# Design review: a nanobody against Ig-like protein group 2

The starting design was a 112-residue nanobody (VHH) modelled against Ig-like protein group 2 from *Mucilaginibacter yixingensis*, whose sequence here may represent a single domain. All structures were computer models, and every effect on binding was predicted from their interfaces rather than measured.

Target sequence: MKVKRIYGILFLILMIGAFSCQKADLQSVLQSISFNDQTLNLKVGDTQTLKPVFTPDSFSTLPVVWSTGDESVVTVSQTGIIYATSPGTTWVSVKDKNSATKGKLVIVVTN

Starting nanobody: EVQLVESGGGLVQAGGSLRLSCVASGIFLSGDALAWYRQPPGNERDWVATIEGSNTYYADSVKGRFTVSRDNAKNTLYLQMNSLEPEDTATYYCWDVWNNIWGQGTLVTVSS

Co-folded model of the target and the binder:
């Protein structure tokens, strides 16, 4: 009986401490890069600056790498400016330079 | 193994209709942007249609004649092709745009 209560109290203290550590770690780590919409529809010749959403937003100045799935459909600059080249469907992605965390946006280009 | 398998291609007379199917295995199509492309003989792949959520998009050459749809319960993408023209002759490919997975294609031949 006494041993059970002592271990129960120690277990609760450890669980509280682990929970607090876990919370602090989540706020210090980039969790996701996303876009408000999953798909963007453009007309040929349109240009737009993409604005990814970082979670948490404290990472909004993170250096990133931009890429396109098909340059013949849409191009992207390293500052996130896209240009719609020809009709088609592809994606644009934005990646944290130093981790696997990335966001993706499907681009549909029509005439 | 992840696969997209197209079916429903064949020989049809001009003015006719065909319905293409693309069945996925090893992945779920639900929530993905999905597209149809076609490759005419001796040419590069051309975009045909895209579906994302409730939104559909079409190349000008097929608009009003083709309809893209999906059945998430059957994990299947469809292309209904009406008023077919000889210029629609191509191998038709389905594409899971989000996952970048292509099917192997189904041949459609439209005779005059």
């Amino acid at each position: 009986m006494k041993v059970k209560r002592i271990y129960g109290i120690l277990f609760l203290i450890l669980m509280i401490g682990a929970f607090s550590c876990q919370k602090a770690d989540l706020q210090s780590v980039l969790q996701s890069i996303s876009f408000n919409d999953q798909t963007l529809n453009l007309k040929v010749g349109d240009t737009q600056t993409l604005k990814p959403v970082f979670t948490p937003d404290s990472f909004s100045t993170l250096p990133v790498v931009w890429s396109t799935g098909d340059e013949s459909v849409v191009t992207v600059s390293q500052t996130g400016i896209i240009y719609a080249t020809s009709p088609g469907t592809t994606w644009v992605s934005v990646k944290d330079k130093n981790s696997a965390t990335k966001g993706k946006l499907v681009i549909v280009v029509t005439n | 193994e992840v696969q997209l398998v197209e079916s429903g291609g064949g020989l049809v007379q001009a003015g006719g209709s065909l319905r293409l199917s693309c069945v996925a295995s090893g992945i779920f199509l639900s929530g993905d942007a999905l597209a149809w492309y076609r490759q005419p003989p001796g040419n590069e792949r051309d975009w045909v249609a895209t579906i994302e959520g409730s939104n559909t998009y079409y190349a000008d050459s097929v608009k009003g004649r083709f309809t893209v749809s999906r059945d998430n319960a059957k994990n299947t993408l469809y292309l209904q092709m009406n008023s077919l023209e000889p210029e629609d002759t191509a191998t038709y490919y389905c594409w899971d745009v989000w996952n970048n997975i292509w099917g192997q294609g189904t041949l459609v031949t439209v005779s005059s």

Residues are numbered sequentially along each chain, not by an antibody convention.

The nanobody lay across the target's strands, using both framework and loops. Its Trp47 and Thr50 hydrogen-bonded to target Thr89, and its Tyr37 to that residue's backbone. Framework Asp60 hydrogen-bonded to target Asn111, and CDR1 Ala33 rested on target Val106. In CDR2, Glu52 met target Thr39, while Tyr57 covered target Asn41 and Val108. From CDR3, Trp95, Val97, Trp98 and Asn100 spread over target Thr89, Trp91, Lys104 and Val106.

Each variant was built on the parent sequence, the best design at that point, and compared with it.

## T50I/Y57L/Y58I

With T50I/Y57L/Y58I in CDR2, predicted affinity fell sharply, and no reliable binding pose emerged. Isoleucine could not supply Thr50's hydrogen bond to target Thr89, and leucine lacked the flat ring that Tyr57 laid over target Asn41 and Val108. Tyr58 had only grazed target Thr110. The three effects could not be separated.

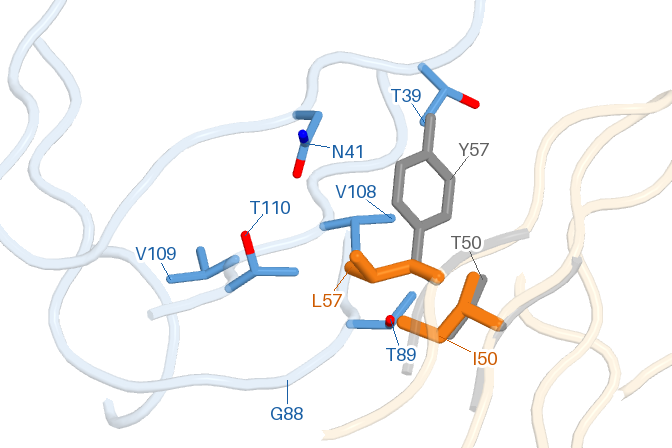
Y57L and T50I laid onto the parent's pose near target Asn41, Thr89 and Val108, with old side chains gray, new ones orange and target residues blue. Only one of the repeated predictions is pictured each time, with dashes for its possible hydrogen bonds; a bond that most other predictions lack is treated as absent in the text.

## G31D

Predicted affinity fell with G31D in CDR1. Gly31 had brushed target Gln38, whereas aspartate made no lasting contact, and binder Asn100 lost its contact with target Trp91. The loop may have depended on glycine's flexibility, though the contacts did not establish this.

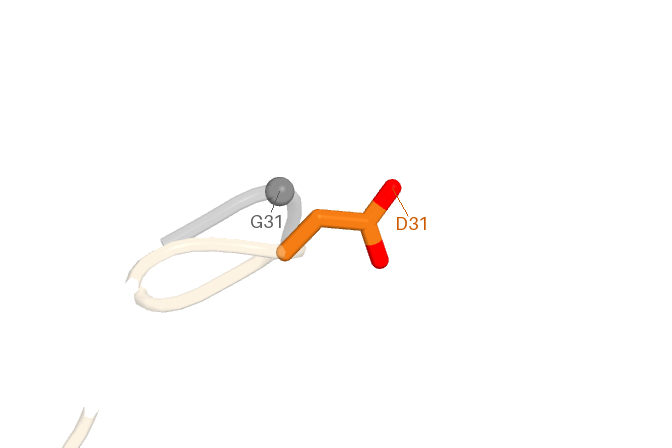
G31D, with no target residue near enough to be drawn.

## T50D/Y57M/W95E

T50D/Y57M/W95E brought a steep fall in predicted affinity. The nanobody adopted a different pose, with Asp50 forming a salt bridge to target Lys95 and Met57 lying against target Val65 and Lys95. Binder Glu95 only skimmed target Ala100, where tryptophan had covered target Thr89 and Trp91. Placing carboxylates against the original, largely uncharged patch probably disfavored that pose.

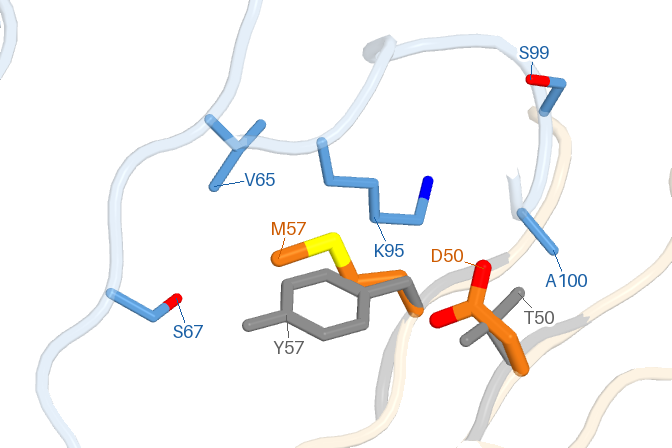
Y57M and T50D near target Val65, Lys95 and Ala100, with the old binder laid onto the new pose.

## Y57M/V97Y/W98Q

For Y57M/V97Y/W98Q, predicted affinity fell far below the parent's, and the model could not place the nanobody convincingly. Val97 had fitted against target Thr89 and Val106, where tyrosine may have been too large. The rings of Tyr57 and of Trp98, which had lain along target Lys104 and Val106, were removed too, so the cause remained open.

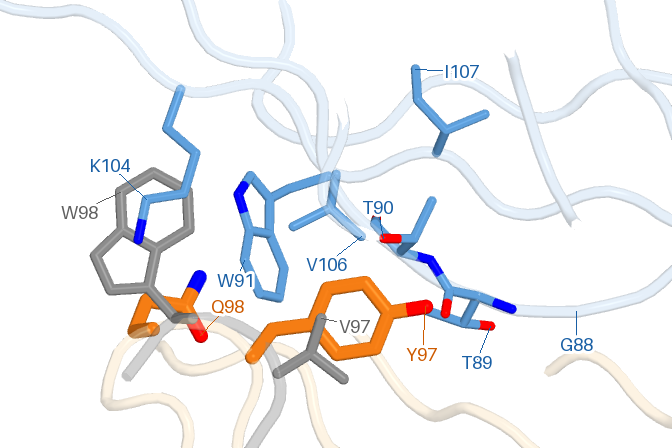
V97Y and W98Q laid onto the parent's pose near target Thr89, Trp91, Lys104 and Val106.

## N100D

N100D in CDR3 raised predicted affinity. Asn100 had simply rested against target Trp91, and aspartate kept that contact while adding a hydrogen bond, plausibly because a carboxylate is a good acceptor for the indole NH.

Elsewhere, binder Tyr57 gained a hydrogen bond to target Asn41, and binder Trp95 and Val97 reached target Thr90. Binder Trp95 left target Thr89, and binder Trp47 left target Thr110. This variant became the parent sequence.

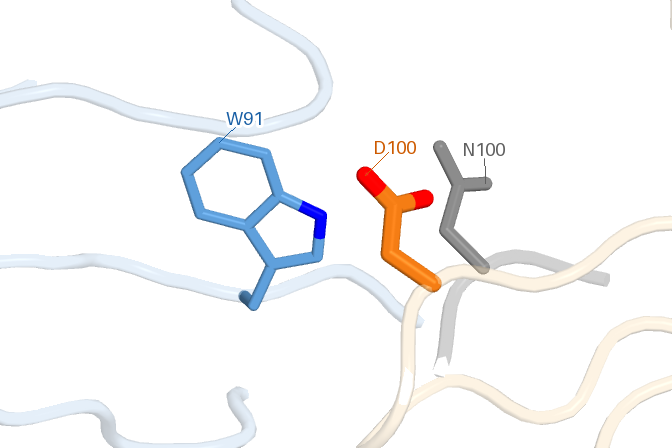
N100D beside target Trp91.

## A33V/Y57T/D100Q

Predicted affinity dropped steeply with A33V/Y57T/D100Q, and the pose became uncertain. Valine added bulk where Ala33 met target Val106. Threonine offered much less surface than Tyr57, which in this parent spanned target Asn41, Val108 and Thr110. Glutamine replaced the carboxylate bonded to target Trp91. Any of these could have contributed.

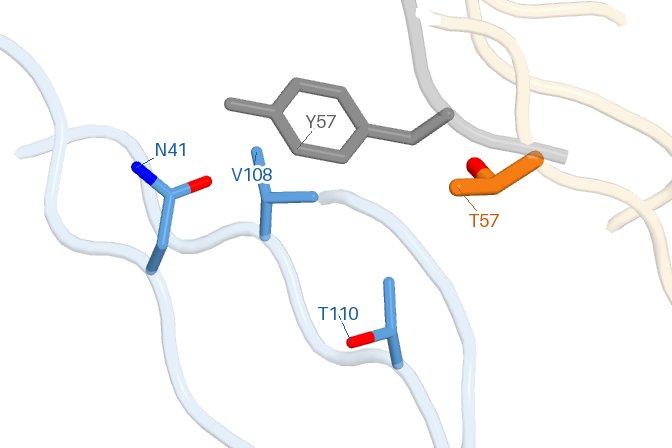
Y57T near target Asn41, Val108 and Thr110.

## G31S/Y57F/N99S

G31S/Y57F/N99S lowered predicted affinity. Phe57 stayed on target Asn41 and Val108, without the hydrogen bond or the Thr110 contact. Neither serine engaged the target consistently, whereas Gly31 had brushed target Gln38 and Asn99 target Lys104. Binder Trp95 regained target Thr89, but binder Asp100 lost target Trp91 entirely. That loss echoed G31D, although no single mutation was isolated here.

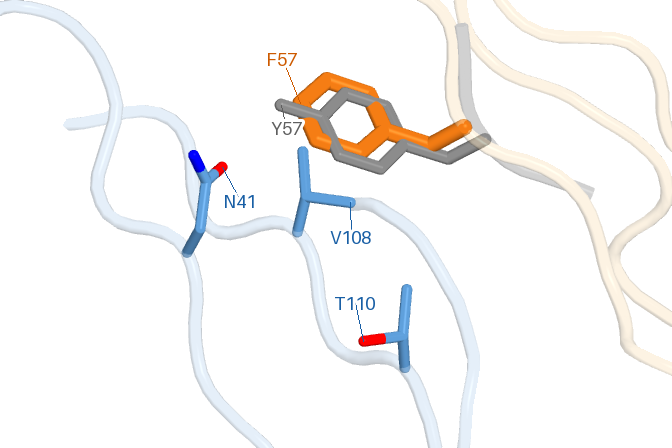
Y57F beside target Asn41, Val108 and Thr110.

## A33F

A33F alone caused a large fall in predicted affinity. Where alanine had touched only target Val106, the ring also reached target Thr39 and Val108, and binder Tyr37 gained a hydrogen bond to target Asp70. However, binder Glu52 lost target Thr39 and binder Tyr57 lost target Asn41. The bulky ring seemed to have wedged CDR2 away from its partners.

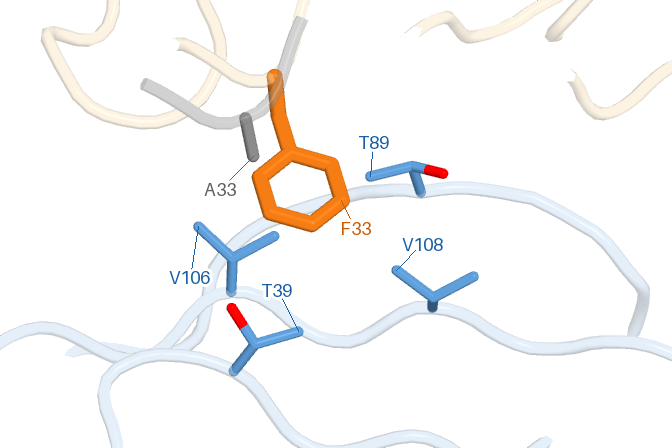
A33F among target Thr39, Thr89, Val106 and Val108.

## Y57R

Predicted affinity fell sharply with Y57R. Arginine still reached target Val108 and Thr110, and binder Trp47 recovered Thr110, but all contact between position 57 and target Asn41 disappeared. A flexible, charged side chain was probably a poor replacement for a ring over this uncharged surface.

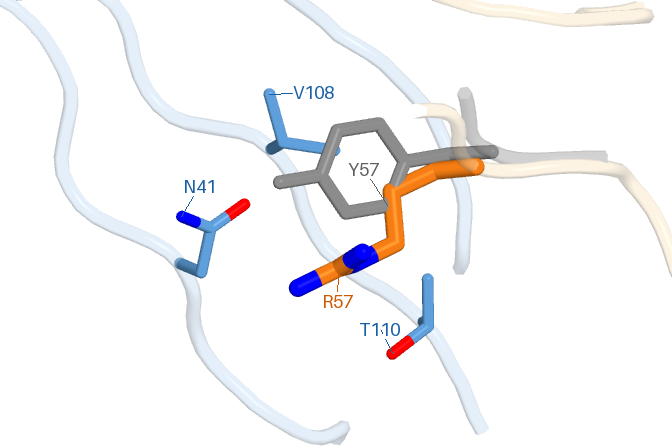
Y57R beside target Asn41, Val108 and Thr110.

## A33G/E52D/Y57L

The A33G/E52D/Y57L variant showed a major fall in predicted affinity and had no dependable pose. Every mutation shrank a contacting side chain. Binder position 33 lost the methyl that met target Val106, position 52 had less reach toward target Thr39, and position 57 lost its ring. Their combined loss of surface was a plausible explanation.

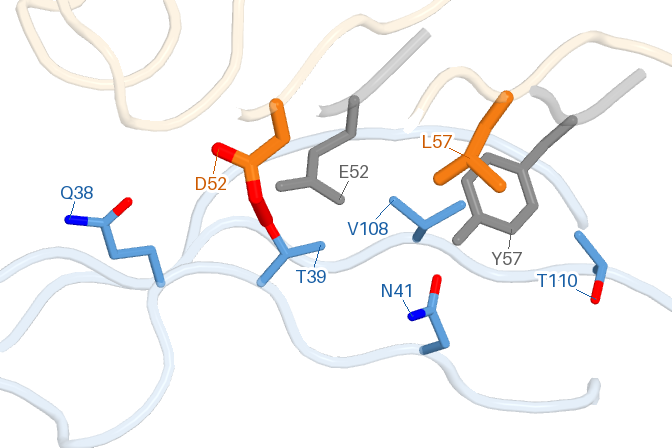
Y57L and E52D near target Thr39, Asn41, Val108 and Thr110.

## Y57F

On its own, Y57F left predicted affinity essentially unchanged, and the parent sequence was retained. Phenylalanine gave up the hydrogen bond to target Asn41 but still covered Asn41, Val108 and Thr110. The ring therefore appeared to matter more than the hydroxyl. The earlier fall with G31S/Y57F/N99S probably involved one or both serines.

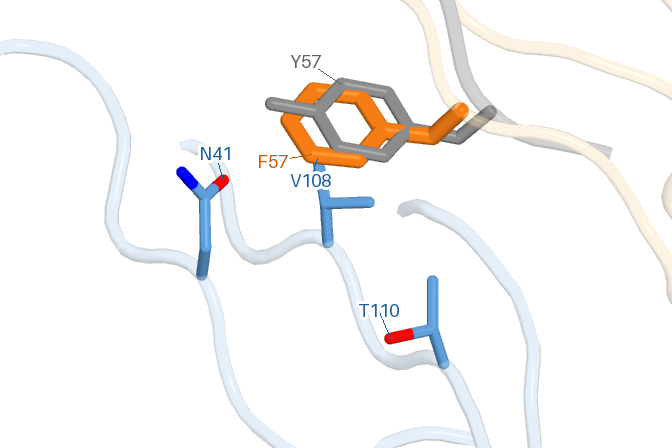
Y57F next to target Asn41, Val108 and Thr110.

## Y57F/W98F/D100E

Predicted affinity declined with Y57F/W98F/D100E. Phe57 behaved as it had alone. Phe98 kept its contact and backbone hydrogen bond with target Lys104 but no longer reached target Val106. Glu100 stayed against target Trp91, trading the hydrogen bond there for a salt bridge to target Lys104. The CDR3 mutations were the likelier cause, and the new charge pair did not secure a net gain.

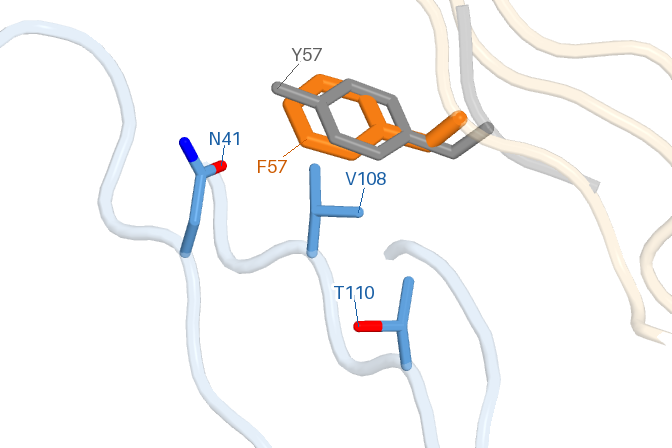
Y57F with target Asn41, Val108 and Thr110.

## E52V/Y57F/W98A

With E52V/Y57F/W98A, predicted affinity rose. Val52 kept the contact with target Thr39, and Phe57 covered target Asn41, Val108 and Thr110. Ala98 lost tryptophan's side-chain contacts with target Lys104 and Val106 but preserved the backbone hydrogen bond to Lys104. Binder Asp100 lost its hydrogen bond to target Trp91.

The contacts alone did not explain the gain. Valine may have suited the threonine's methyl group better than a charged glutamate did, but neither E52V nor W98A was tested alone. All three mutations joined N100D in the new parent sequence.

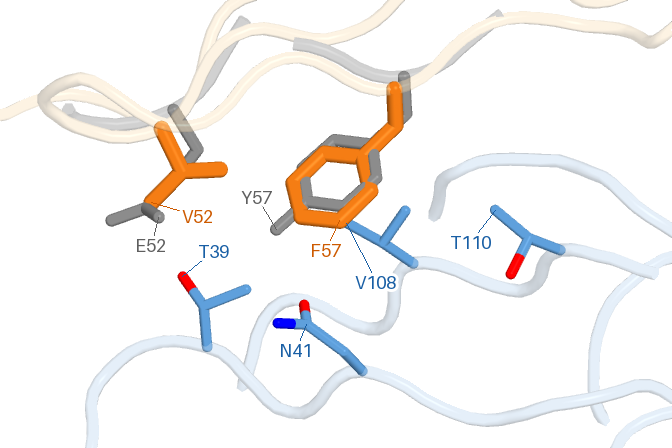
Y57F and E52V beside target Thr39, Asn41, Val108 and Thr110.

## G31R/F57G/V97A

G31R/F57G/V97A sent predicted affinity sharply down, leaving no trustworthy pose. Glycine removed the ring at binder position 57, while alanine trimmed the valine that had fitted against target Thr89, Thr90 and Val106. Arginine also replaced the glycine near target Gln38. Stripping two hydrophobic contacts at once probably contributed.

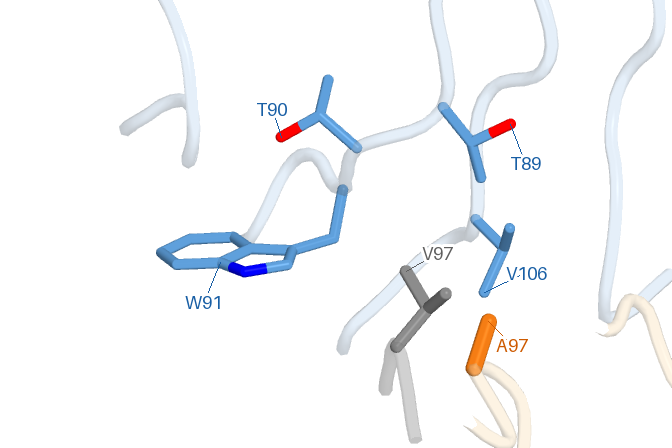
V97A near target Thr89, Thr90, Trp91 and Val106.

## S30E

Predicted affinity held about level with S30E in CDR1. Neither serine nor glutamate made sustained contact with the target, which likely explained why the added charge mattered little. The mutation was not carried forward.

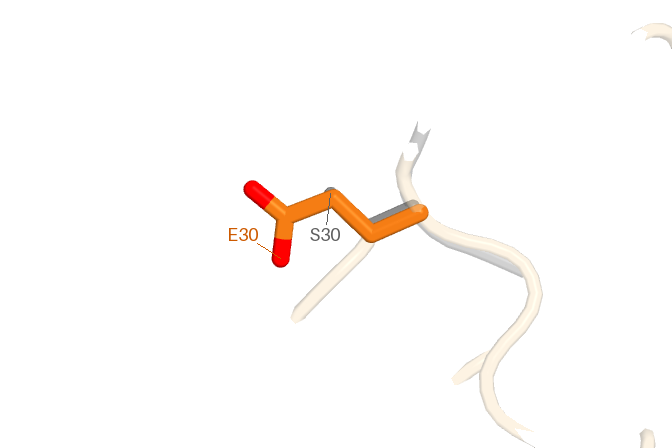
S30E, with no target residue within drawing range.

## F57N

F57N produced a fall in predicted affinity. Asparagine remained against target Val108 and Thr110 but lost target Asn41, as arginine had. This again suggested that spanning the whole patch called for a broad ring.

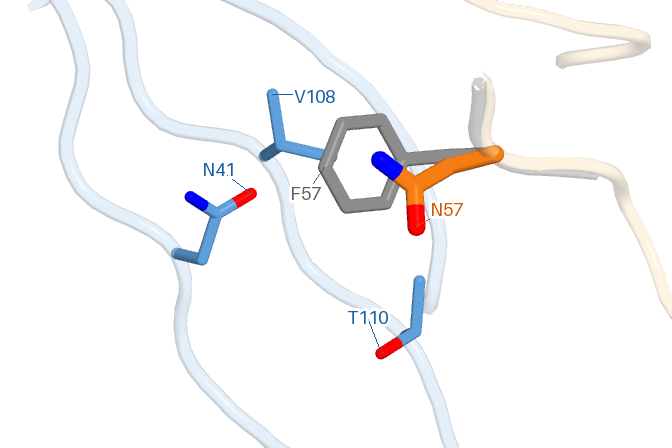
F57N beside target Asn41, Val108 and Thr110.

## N99G

N99G made little difference to predicted affinity, and the parent sequence stood. In this background, neither Asn99 nor glycine engaged the target persistently, so removing the CDR3 side chain apparently cost little.

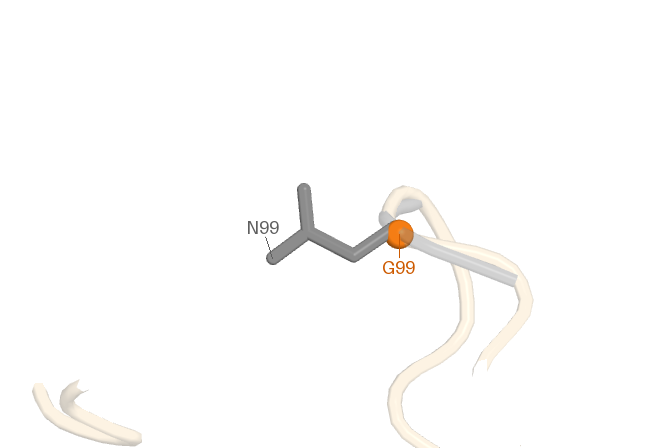
N99G, with no target residue close enough to show.

## The final design

The best design carried E52V/Y57F/W98A/N100D. Its predicted affinity was far above that of the starting design, and its interface was modelled with confidence.

Final nanobody: EVQLVESGGGLVQAGGSLRLSCVASGIFLSGDALAWYRQPPGNERDWVATIVGSNTFYADSVKGRFTVSRDNAKNTLYLQMNSLEPEDTATYYCWDVANDIWGQGTLVTVSS

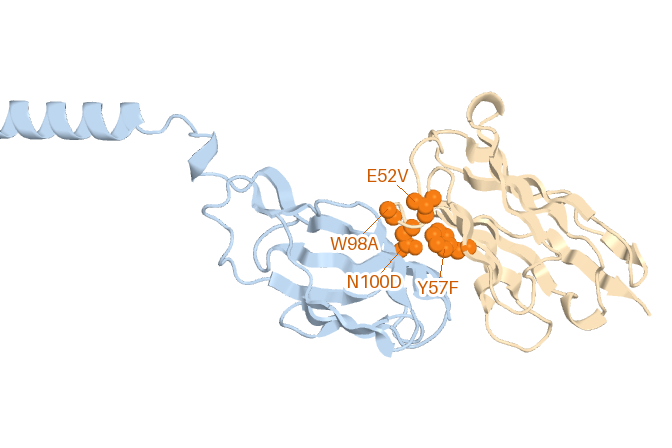
The final complex, with the target pale blue, the binder pale orange and the side chains that differ from the start as orange spheres.

## What this target wants from a binder

The predictions favored a binder that covered the largely uncharged strand surface around target Thr89, Val106 and Val108. Binder Tyr37, Trp47 and Thr50 supplied hydrogen bonds to target Thr89, and binder Asp60 to target Asn111. Binder Trp95 and Val97 provided hydrophobic cover over target Thr89 and Thr90, extending to Trp91 and Val106 respectively. None of these binder positions was mutated alone, so the case for keeping them rested mainly on their modelled contacts.

The clearest preferences were for an aromatic ring at binder position 57, either tyrosine or phenylalanine, across target Asn41, Val108 and Thr110, and for a small alanine at position 33 against target Val106. Glycine was the safest choice at binder position 31. Valine at 52 and alanine at 98 were favored in combination, with the latter's backbone bonded to target Lys104. Aspartate was preferred to asparagine at binder position 100, although its hydrogen bond to target Trp91 did not persist in the final design. Binder positions 30 and 99 tolerated the single mutations tried.

The predictions argued against bulk at binder position 33, a non-aromatic side chain at 57 and, less directly, carboxylates at 50 and 95. Extra contacts and new salt bridges were no assurance of higher predicted affinity when they came at the expense of the existing fit.